# Antibody side chains at a charged face of a helix-turn-helix regulator

A surface that mixes acidic and basic side chains is a demanding site for a binder. Each charged group buried on binding gives up water and needs a partner in return, and a residue that complements one neighbor may repel the next. The target here, a helix-turn-helix transcriptional regulator from Slackia, presents such a surface to an antibody Fv. All structures and outcomes below are computational predictions, and none comes from an assay.

Target sequence: MLTTYQTSCERWNMSEIADKIRERRKNLGLSQEGLAERLHVSRQTISSWENGKSAIKLENAKPLSDELKIPLDEF

Starting Fv: VH: QVQLVQSGAEVKKPGASVKVSCKASGYTFTTGSIHWVRQAPGQGLEWMGNILVGNGNTNYAEKFKNRVTMTRDTSISTAYMELSRLRSDDTAVYYCARLNSARKLDYWGQGTLVTVSS VL: DIVMTQSPLSLPVTPGEPASISCRSSQNLLDDDGNTYLEWYLQKPGQSPQLLIYKVSNRFSGVPDRFSGSGSGTDFTLKISRVEAEDVGVYYCFQNYDQPKTFGQGTKVEIK

This is the structural model for those sequences.
């Protein structure tokens, strides 16, 4: 029951999107570097997003939404 | 029967540019990436960069970032690598290779010798 | 940049005998998808490189079973159980884990 429990909106939102990015990437069979190439970012950037360590800038939210099929309003 | 066929050998003077082509056949060109690797005479392999064929996004090794441009024309299944401001140490065989969805460089072009001499 | 270091750089061999090539990476190549992105290529004289092994130990289609790859972390090995004359050429390890993608220096295998 890992993904359905509600937490504070701020902390839960960063953790939820980070986990969703990692899950969707893995479901597509992509390594972190594979996704990084598609998005024209570094692998370290992907790792930072998936660990909840950095915010996702607007310029990256749309490509992420497109590649991972995550609704844009979740970013 | 995946095939990558490259353009022919070129001789260039320092300061010029060269554009090498890589025509793909036997697979859906837009589903992967094309990587460019060079090899100076008697030397090892050096990765230059890649292009994701579907969206045209490129990733360049820092060494070449200011001098290389990788493009593609999906209507004729062809990738291109252009290297500008050539110098003598750019003399090498230039290879294109396909990275498939399993992330391996499984098919390589025959190589294009570019000679830069004054 | 991830540095790939091969040894030996020159490997004279007698046909029928085993050969072993070492490759060390300057950092771990294991992604959190569980795969280690280490590959081996052979460039025969006058030819383009050809894929032998991917993800450490998987033989590419058509590669004879006398070729095997192993290793983990930062240390990897390519073995040829019984070298044949057609195996001469330069062997490269390659990391496909992070940019820039990098090759080892190459190991030239030749008949002595």
């Amino acid at each position: 029951m890992l993904t359905t429990y509600q937490t504070s909106c701020e902390r839960w939102n960063m953790s939820e999107i980070a986990d969703k990015i990692r899950e969707r990437r893995k479901n597509l069979g992509l390594s972190q570097e594979g996704l990084a190439e598609r998005l024209h970012v570094s692998r370290q950037t992907i790792s930072s997003w998936e660990n909840g360590k950095s915010a996702i800038k607007l310029e990256n939210a749309k490509p992420l939404s497109d590649e991972l099929k995550i609704p844009l309003d979740e970013f | 029967q995946v095939q990558l066929v490259q353009s022919g050998a070129e001789v260039k003077k320092p300061g010029a540019s060269v554009k090498v082509s890589c025509k793909a056949s036997g697979y859906t060109f837009t589903t992967g990436s094309i990587h460019w690797v060079r090899q100076a005479p008697g030397q090892g392999l050096e990765w230059m960069g890649n292009i994701l064929v579907g969206n045209g996004n490129t990733n360049y090794a820092e060494k070449f970032k200011n001098r290389v441009t990788m493009t593609r024309d999906t209507s004729i299944s062809t990738a291109y690598m252009e290297l500008s401001r050539l110098r003598s140490d750019d003399t090498a065989v230039y290879y294109c290779a396909r990275l498939n969805s399993a992330r391996k460089l499984d098919y390589w072009g025959q190589g294009t010798l570019v000679t830069v001499s004054s | 940049d991830i540095v790939m270091t091969q040894s030996p750089l020159s490997l004279p061999v007698t046909p029928g005998e085993p050969a072993s090539i070492s490759c060390r990476s300057s950092q771990n190549l294991l992604d959190d998808d569980g795969n280690t992105y280490l590959e081996w290529y052979l460039q025969k004289p006058g030819q383009s490189p050809q894929l032998l092994i991917y993800k450490v130990s998987n033989r590419f289609s058509g590669v004879p079973d006398r070729f095997s790859g192993s290793g983990s972390g930062t240390d990897f090995t390519l073995k040829i159980s019984r070298v044949e004359a057609e195996d001469v050429g330069v062997y490269y390890c390659f990391q496909n884990y992070d940019q820039p993608k990098t090759f080892g220096q190459g190991t030239k295998v030749e008949i002595k």

Heavy- and light-chain residues carry the prefixes H: and L:, and target residues carry none. Numbering is sequential along each chain and follows no antibody scheme. Each trial is compared with the current lead, initially the starting Fv.

In the starting model, CDR-H2 lies against E37, R38 and H40, while H:R103 of CDR-H3 reaches S31 and E37. CDR-L1 faces R22, R25, K26, S31 and Q32, and CDR-L3 meets E33, E37, R43 and Q44.

## Polar contacts of CDR-H2 and the light chain

Trial 1 combines H:N57T, H:N59R, L:D31L and L:D32S, and is predicted to be strongly deleterious. In the current lead, H:N57 hydrogen-bonds to the R38 backbone and H:N59 to H40. L:D31 forms a salt bridge with R25, and L:D32 pairs with R22 and R25. The variant cannot be placed reliably on the target. Removing acids from a basic patch is a plausible cause, but the heavy-chain mutations may contribute too.

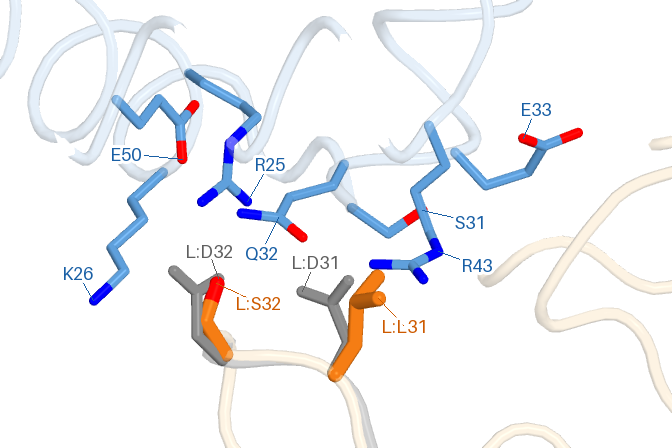
L:D32S and L:D31L near R25, K26, S31 and Q32, with the variant overlaid on the earlier pose; old side chains are gray, new ones orange and target residues blue. Each close-up shows one of several predicted models, with close polar atoms joined by dashes; the text follows the consensus of the predictions, so the two can differ.

Trial 2, with L:Y37T, L:D98T, L:Q99Y and L:K101H, also gives a large predicted loss. Originally, L:Y37 rests against S31, L:D98 engages R43 and Q44, L:Q99 hydrogen-bonds to E33, and L:K101 forms salt bridges with E33 and E37. No credible binding mode emerges for the variant. Threonine and a mostly uncharged histidine would poorly replace those ion pairs, although no single mutation can be blamed.

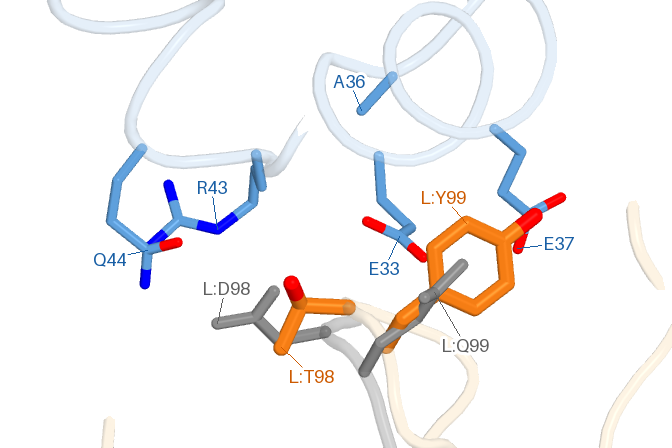
L:D98T and L:Q99Y near E33, E37, R43 and Q44, with the variant overlaid on the earlier pose.

## The heavy-chain loops and CDR-L3

Trial 3 introduces H:L52F, H:S101D, L:D98E and L:Q99R. The set is predicted to be beneficial and becomes the current lead. Where glutamine offered E33 a hydrogen bond, L:R99 forms a salt bridge, and it also lies along E37 and bonds to the V41 backbone. L:E98 keeps the interactions with R43 and Q44 without the aspartate's close approach to the like-charged E33.

H:F52 packs against R38, whereas leucine touched both E37 and R38, and neither residue at H:101 makes a persistent contact. Elsewhere, H:N50 and H:N59 gain hydrogen bonds to E37 and its backbone, respectively, and L:D32 pairs with K26. Better charge matching around E33 may explain the gain, but this trial cannot apportion credit.

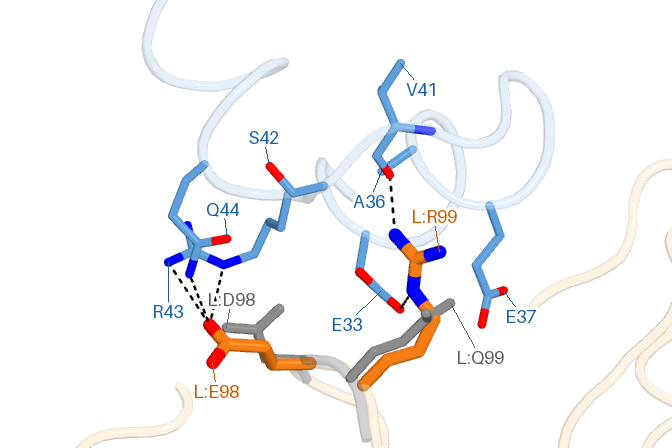
L:Q99R and L:D98E with E33, E37, V41, R43 and Q44.

Trial 4 makes the single mutation H:A102P, which yields a large predicted gain and is carried forward. Neither alanine nor proline at this CDR-H3 position touches the target consistently, and L:R99 loses its packing against E33, so the contacts do not explain the result. Proline restricts the backbone and may hold the loop in a shape suited to binding, next to the interacting H:R103.

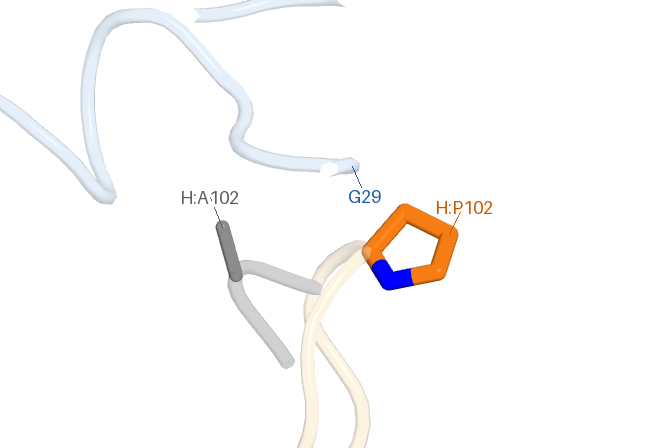
H:A102P near G29, with the previous binder overlaid on the new pose.

## Acidic positions in CDR-L1 and CDR-H3

In trial 5, L:D33P is predicted to be deleterious. In the current lead, this CDR-L1 aspartate forms a salt bridge with R25 and packs against K26. Proline keeps neither interaction, and small packing gains by L:D32, L:E98 and L:R99 apparently do not compensate. The lost charge is a likely cause, though proline may also distort the loop.

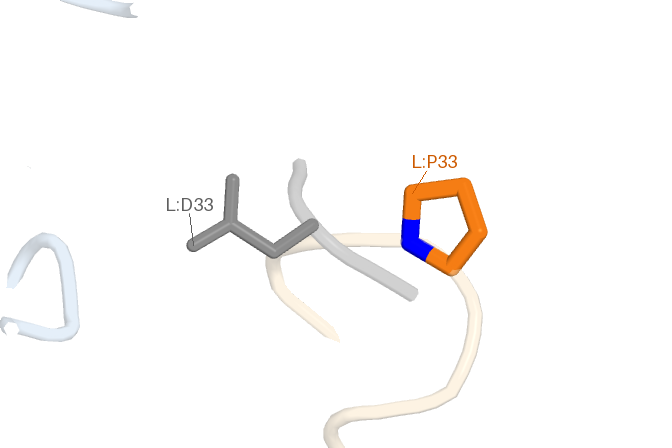
L:D33P, with the previous binder overlaid on the new pose and no target residue near enough to draw.

Trial 6 tests L:D33E, which is predicted to be neutral, so the current lead keeps aspartate. Glutamate preserves the contacts with R25 and K26 while bringing its charge close to the acidic E50. Together with trial 5, this suggests that a carboxylate matters here more than the exact side-chain length.

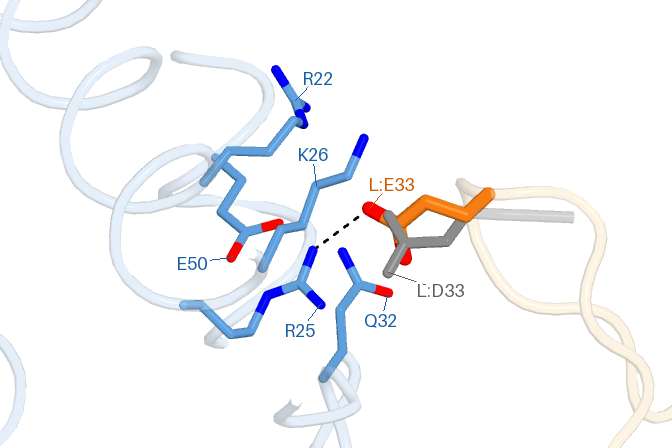
L:D33E among R22, R25, K26, Q32 and E50.

The mutation in trial 7, H:D101G, is predicted to be tolerated without advantage and is not adopted. In the current lead, H:D101 now rests against L30, a contact that glycine lacks. Packing on E37 also shifts from L:R99 to H:N59. The aspartate side chain therefore seems to contribute little in this background.

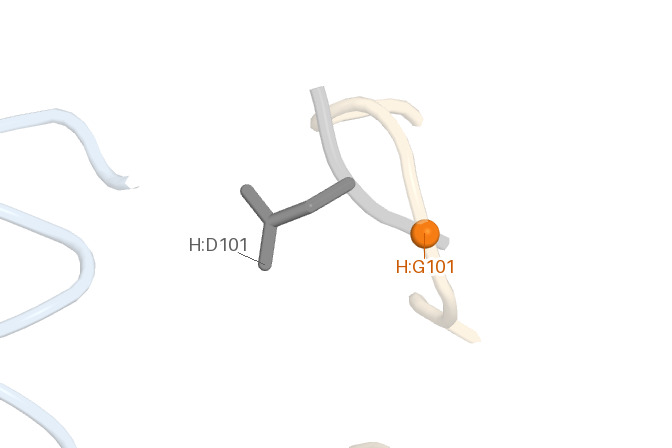
H:D101G, with the previous binder overlaid on the new pose and no target residue within drawing range.

## The central helix and its flanks

Trial 8 brings together H:F52W, L:D31E, L:Y37W and L:Y97K, and is strongly disfavored by the calculation. H:W52 packs on E37 as well as R38, and L:E31 hydrogen-bonds to S31, which the aspartate only grazes in the current lead. However, L:W37 loses the tyrosine's contact with S31. L:K97 gives up the hydrogen bond and packing that tyrosine made with R43, and merely brushes E33.

The salt bridge from H:R103 to E37 and the hydrogen bond from L:E98 to Q44 also disappear. New contacts around S31 and Q32 seem not to offset this broad disruption, whose source is not isolated.

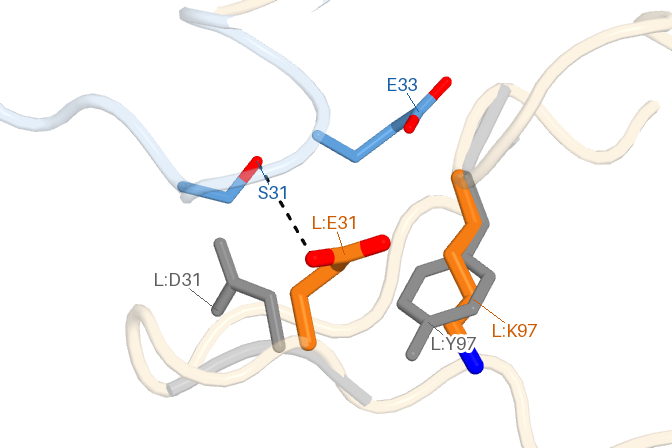
L:D31E and L:Y97K near S31 and E33, with the previous binder overlaid on the new pose.

In trial 9, H:N55L produces a predicted loss. The CDR-H2 asparagine hydrogen-bonds to the R38 backbone in the current lead, while leucine finds no lasting contact. H:F52 gains some packing on E37, but the result suggests that the exposed backbone at this end of the helix is better served by a polar partner.

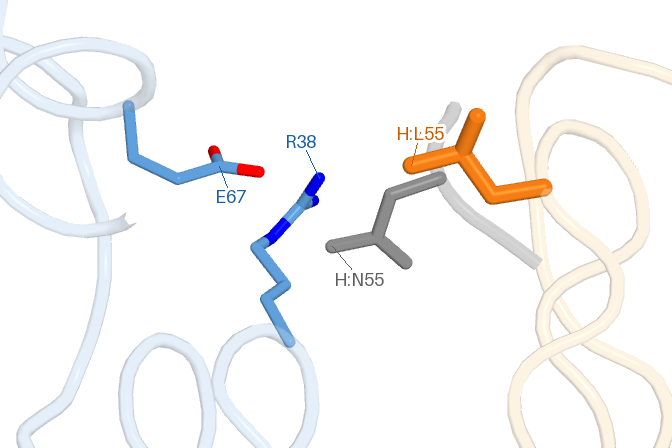
H:N55L beside R38 and E67.

Trial 10 applies H:F52H, L:D33N, L:Y97R and L:K101N, which together are predicted to be severely damaging. The replaced residues contact R38, R25 and K26, R43, and E33 and E37, respectively, and the variant has no dependable pose. The asparagines remove complementary charges, and arginine at L:97 could repel R43. Any of these effects, or the smaller ring at H:52, might contribute.

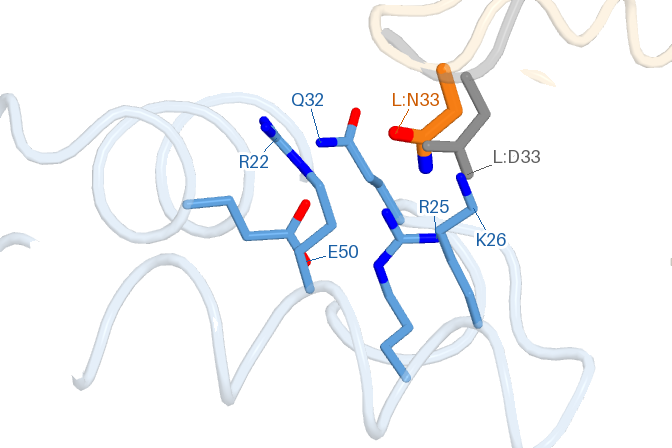
L:D33N near R22, R25 and K26, with the variant overlaid on the earlier pose.

A large predicted loss follows from H:N50K, H:N57M, H:T58A and L:R99K in trial 11. H:K50 bonds to the backbone of E37 and packs against that residue, replacing the asparagine's bond to its side chain. H:M57 trades the hydrogen bond to the R38 backbone for packing on H40. H:A58 still bonds to H40, as expected for a main-chain interaction.

L:K99 retains the salt bridge with E33 but lacks arginine's reach to E37 and V41, and H:N59 loses its bond to the E37 backbone. Preserving charge is apparently insufficient when the surrounding hydrogen bonds change, although the individual effects remain unresolved.

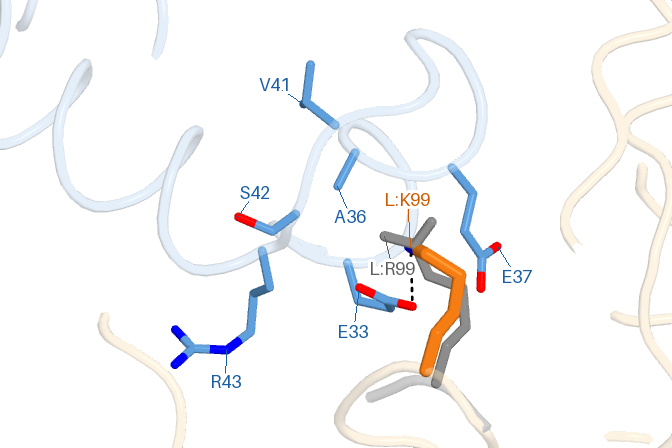
L:R99K with E33, E37, V41 and R43.

## The tip of CDR-L1

In trial 12, L:D32V is predicted to be strongly deleterious. In the current lead, this aspartate has moved from its original basic partners and hydrogen-bonds to Q32, S47 and N51. A valine side chain cannot make such bonds. The Fv adopts a different pose, with L:V32 against K69, I70 and P71, which suggests that the aspartate helps fix the orientation of the whole binder.

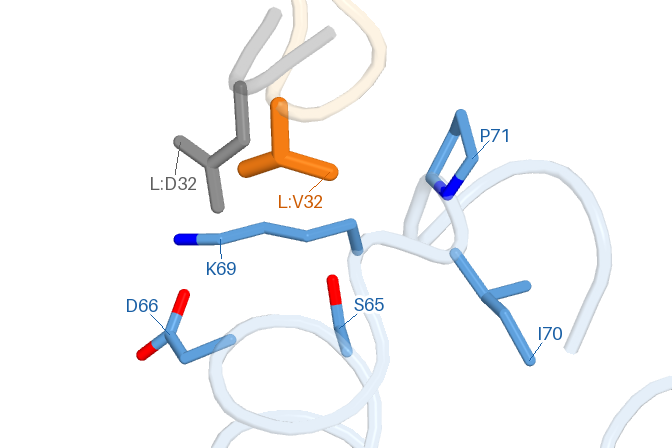
L:D32V with K69, I70 and P71, and the previous binder overlaid on the new pose.

## Contacts with R38, R43 and their neighbors

Trial 13 restores the starting residue with H:F52L and is disfavored by the calculation. Leucine packs on both E37 and R38, where phenylalanine packs on R38 alone, but H:N55 loses its hydrogen bond to the R38 backbone. The ring may suit the arginine better or help position the loop. This reversion supports a contribution from H:F52 itself and shows that touching more residues need not improve predicted binding.

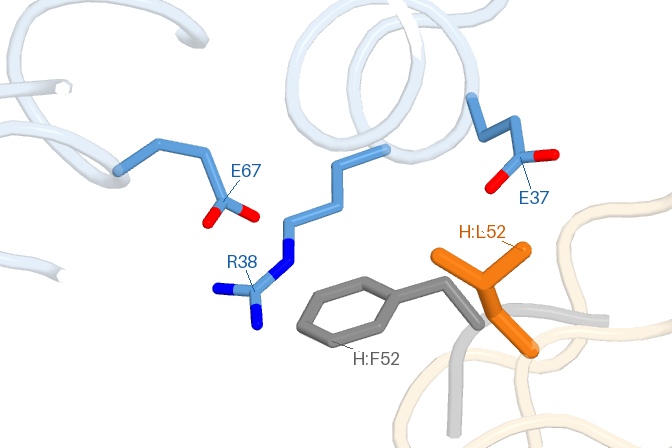
H:F52L with E37, R38 and E67.

Trial 14 combines H:N55E, L:Y97E, L:E98Y and L:R99Y, for a large predicted loss. In the current lead, these positions bond to the R38 backbone, R43, Q44, and E33 and V41, respectively. The variant cannot be positioned with confidence. Rewriting a continuous stretch of CDR-L3 probably disrupts its polar network, though the CDR-H2 mutation may share responsibility.

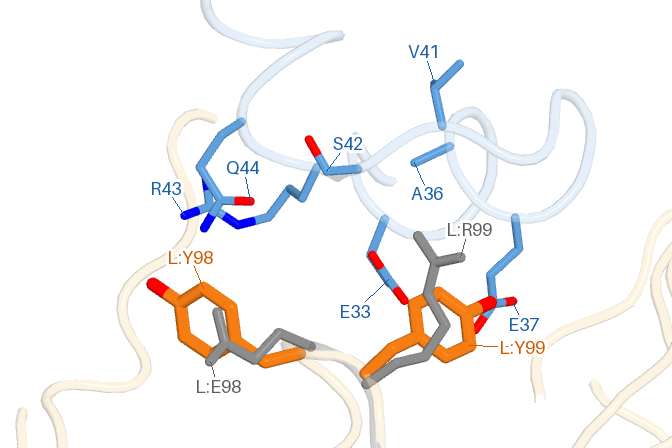
L:R99Y and L:E98Y near E33, E37, R43 and Q44, with the variant overlaid on the earlier pose.

In trial 15, H:P102Q, L:D33I, L:Y97F and L:R99Y are predicted to be highly damaging. The set removes the CDR-H3 proline, the acid paired with R25, the hydroxyl available to R43 and the base paired with E33. No reliable complex is obtained. The outcome agrees with the single-mutation trials at H:102 and L:33, but does not establish the separate cost of either aromatic substitution.

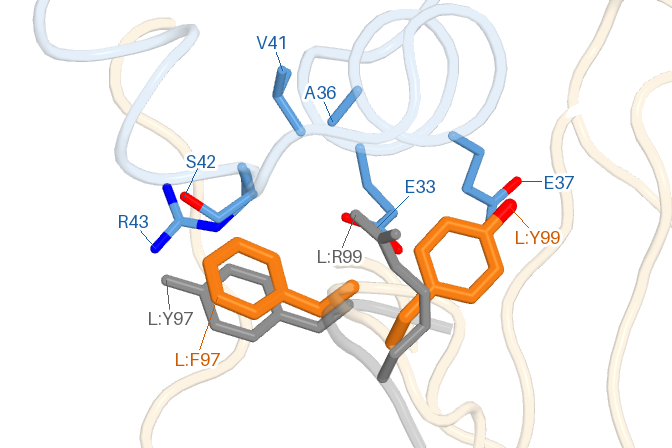
L:R99Y and L:Y97F near E33, E37, V41 and R43, with the variant overlaid on the earlier pose.

## The resulting interface

The best design is the lead from trial 4, carrying H:L52F, H:S101D, H:A102P, L:D98E and L:Q99R. Its interface is modelled with confidence, and it represents a large predicted gain over the starting Fv.

Final Fv: VH: QVQLVQSGAEVKKPGASVKVSCKASGYTFTTGSIHWVRQAPGQGLEWMGNIFVGNGNTNYAEKFKNRVTMTRDTSISTAYMELSRLRSDDTAVYYCARLNDPRKLDYWGQGTLVTVSS VL: DIVMTQSPLSLPVTPGEPASISCRSSQNLLDDDGNTYLEWYLQKPGQSPQLLIYKVSNRFSGVPDRFSGSGSGTDFTLKISRVEAEDVGVYYCFQNYERPKTFGQGTKVEIK

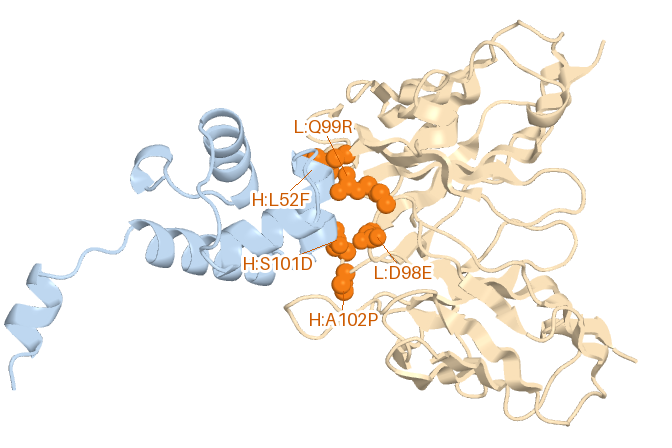
The final complex, with the target pale blue, the binder pale orange and side chains that differ from the start shown as orange spheres.

The predictions favor a binder that matches this target's charges locally and satisfies its exposed polar groups. Single mutations give the clearest guidance: aspartate at L:32 for Q32, S47 and N51, either acid at L:33 for R25, asparagine at H:55 for the R38 backbone, and phenylalanine over leucine at H:52. Proline is favored over alanine at H:102, probably for loop shape, while H:101 accepts aspartate or glycine.

The remaining preferences rest on modelled contacts and combined mutations. Basic side chains at L:99, L:101 and H:103 complement E33 and E37, while L:Y97 and L:E98 supply hydrogen bonds to R43 and Q44. The asparagines at H:50, H:57 and H:59 serve the stretch from E37 to H40. The calculations argue against nonpolar replacements at L:32, L:33 and H:55, and against giving up several established polar contacts at once.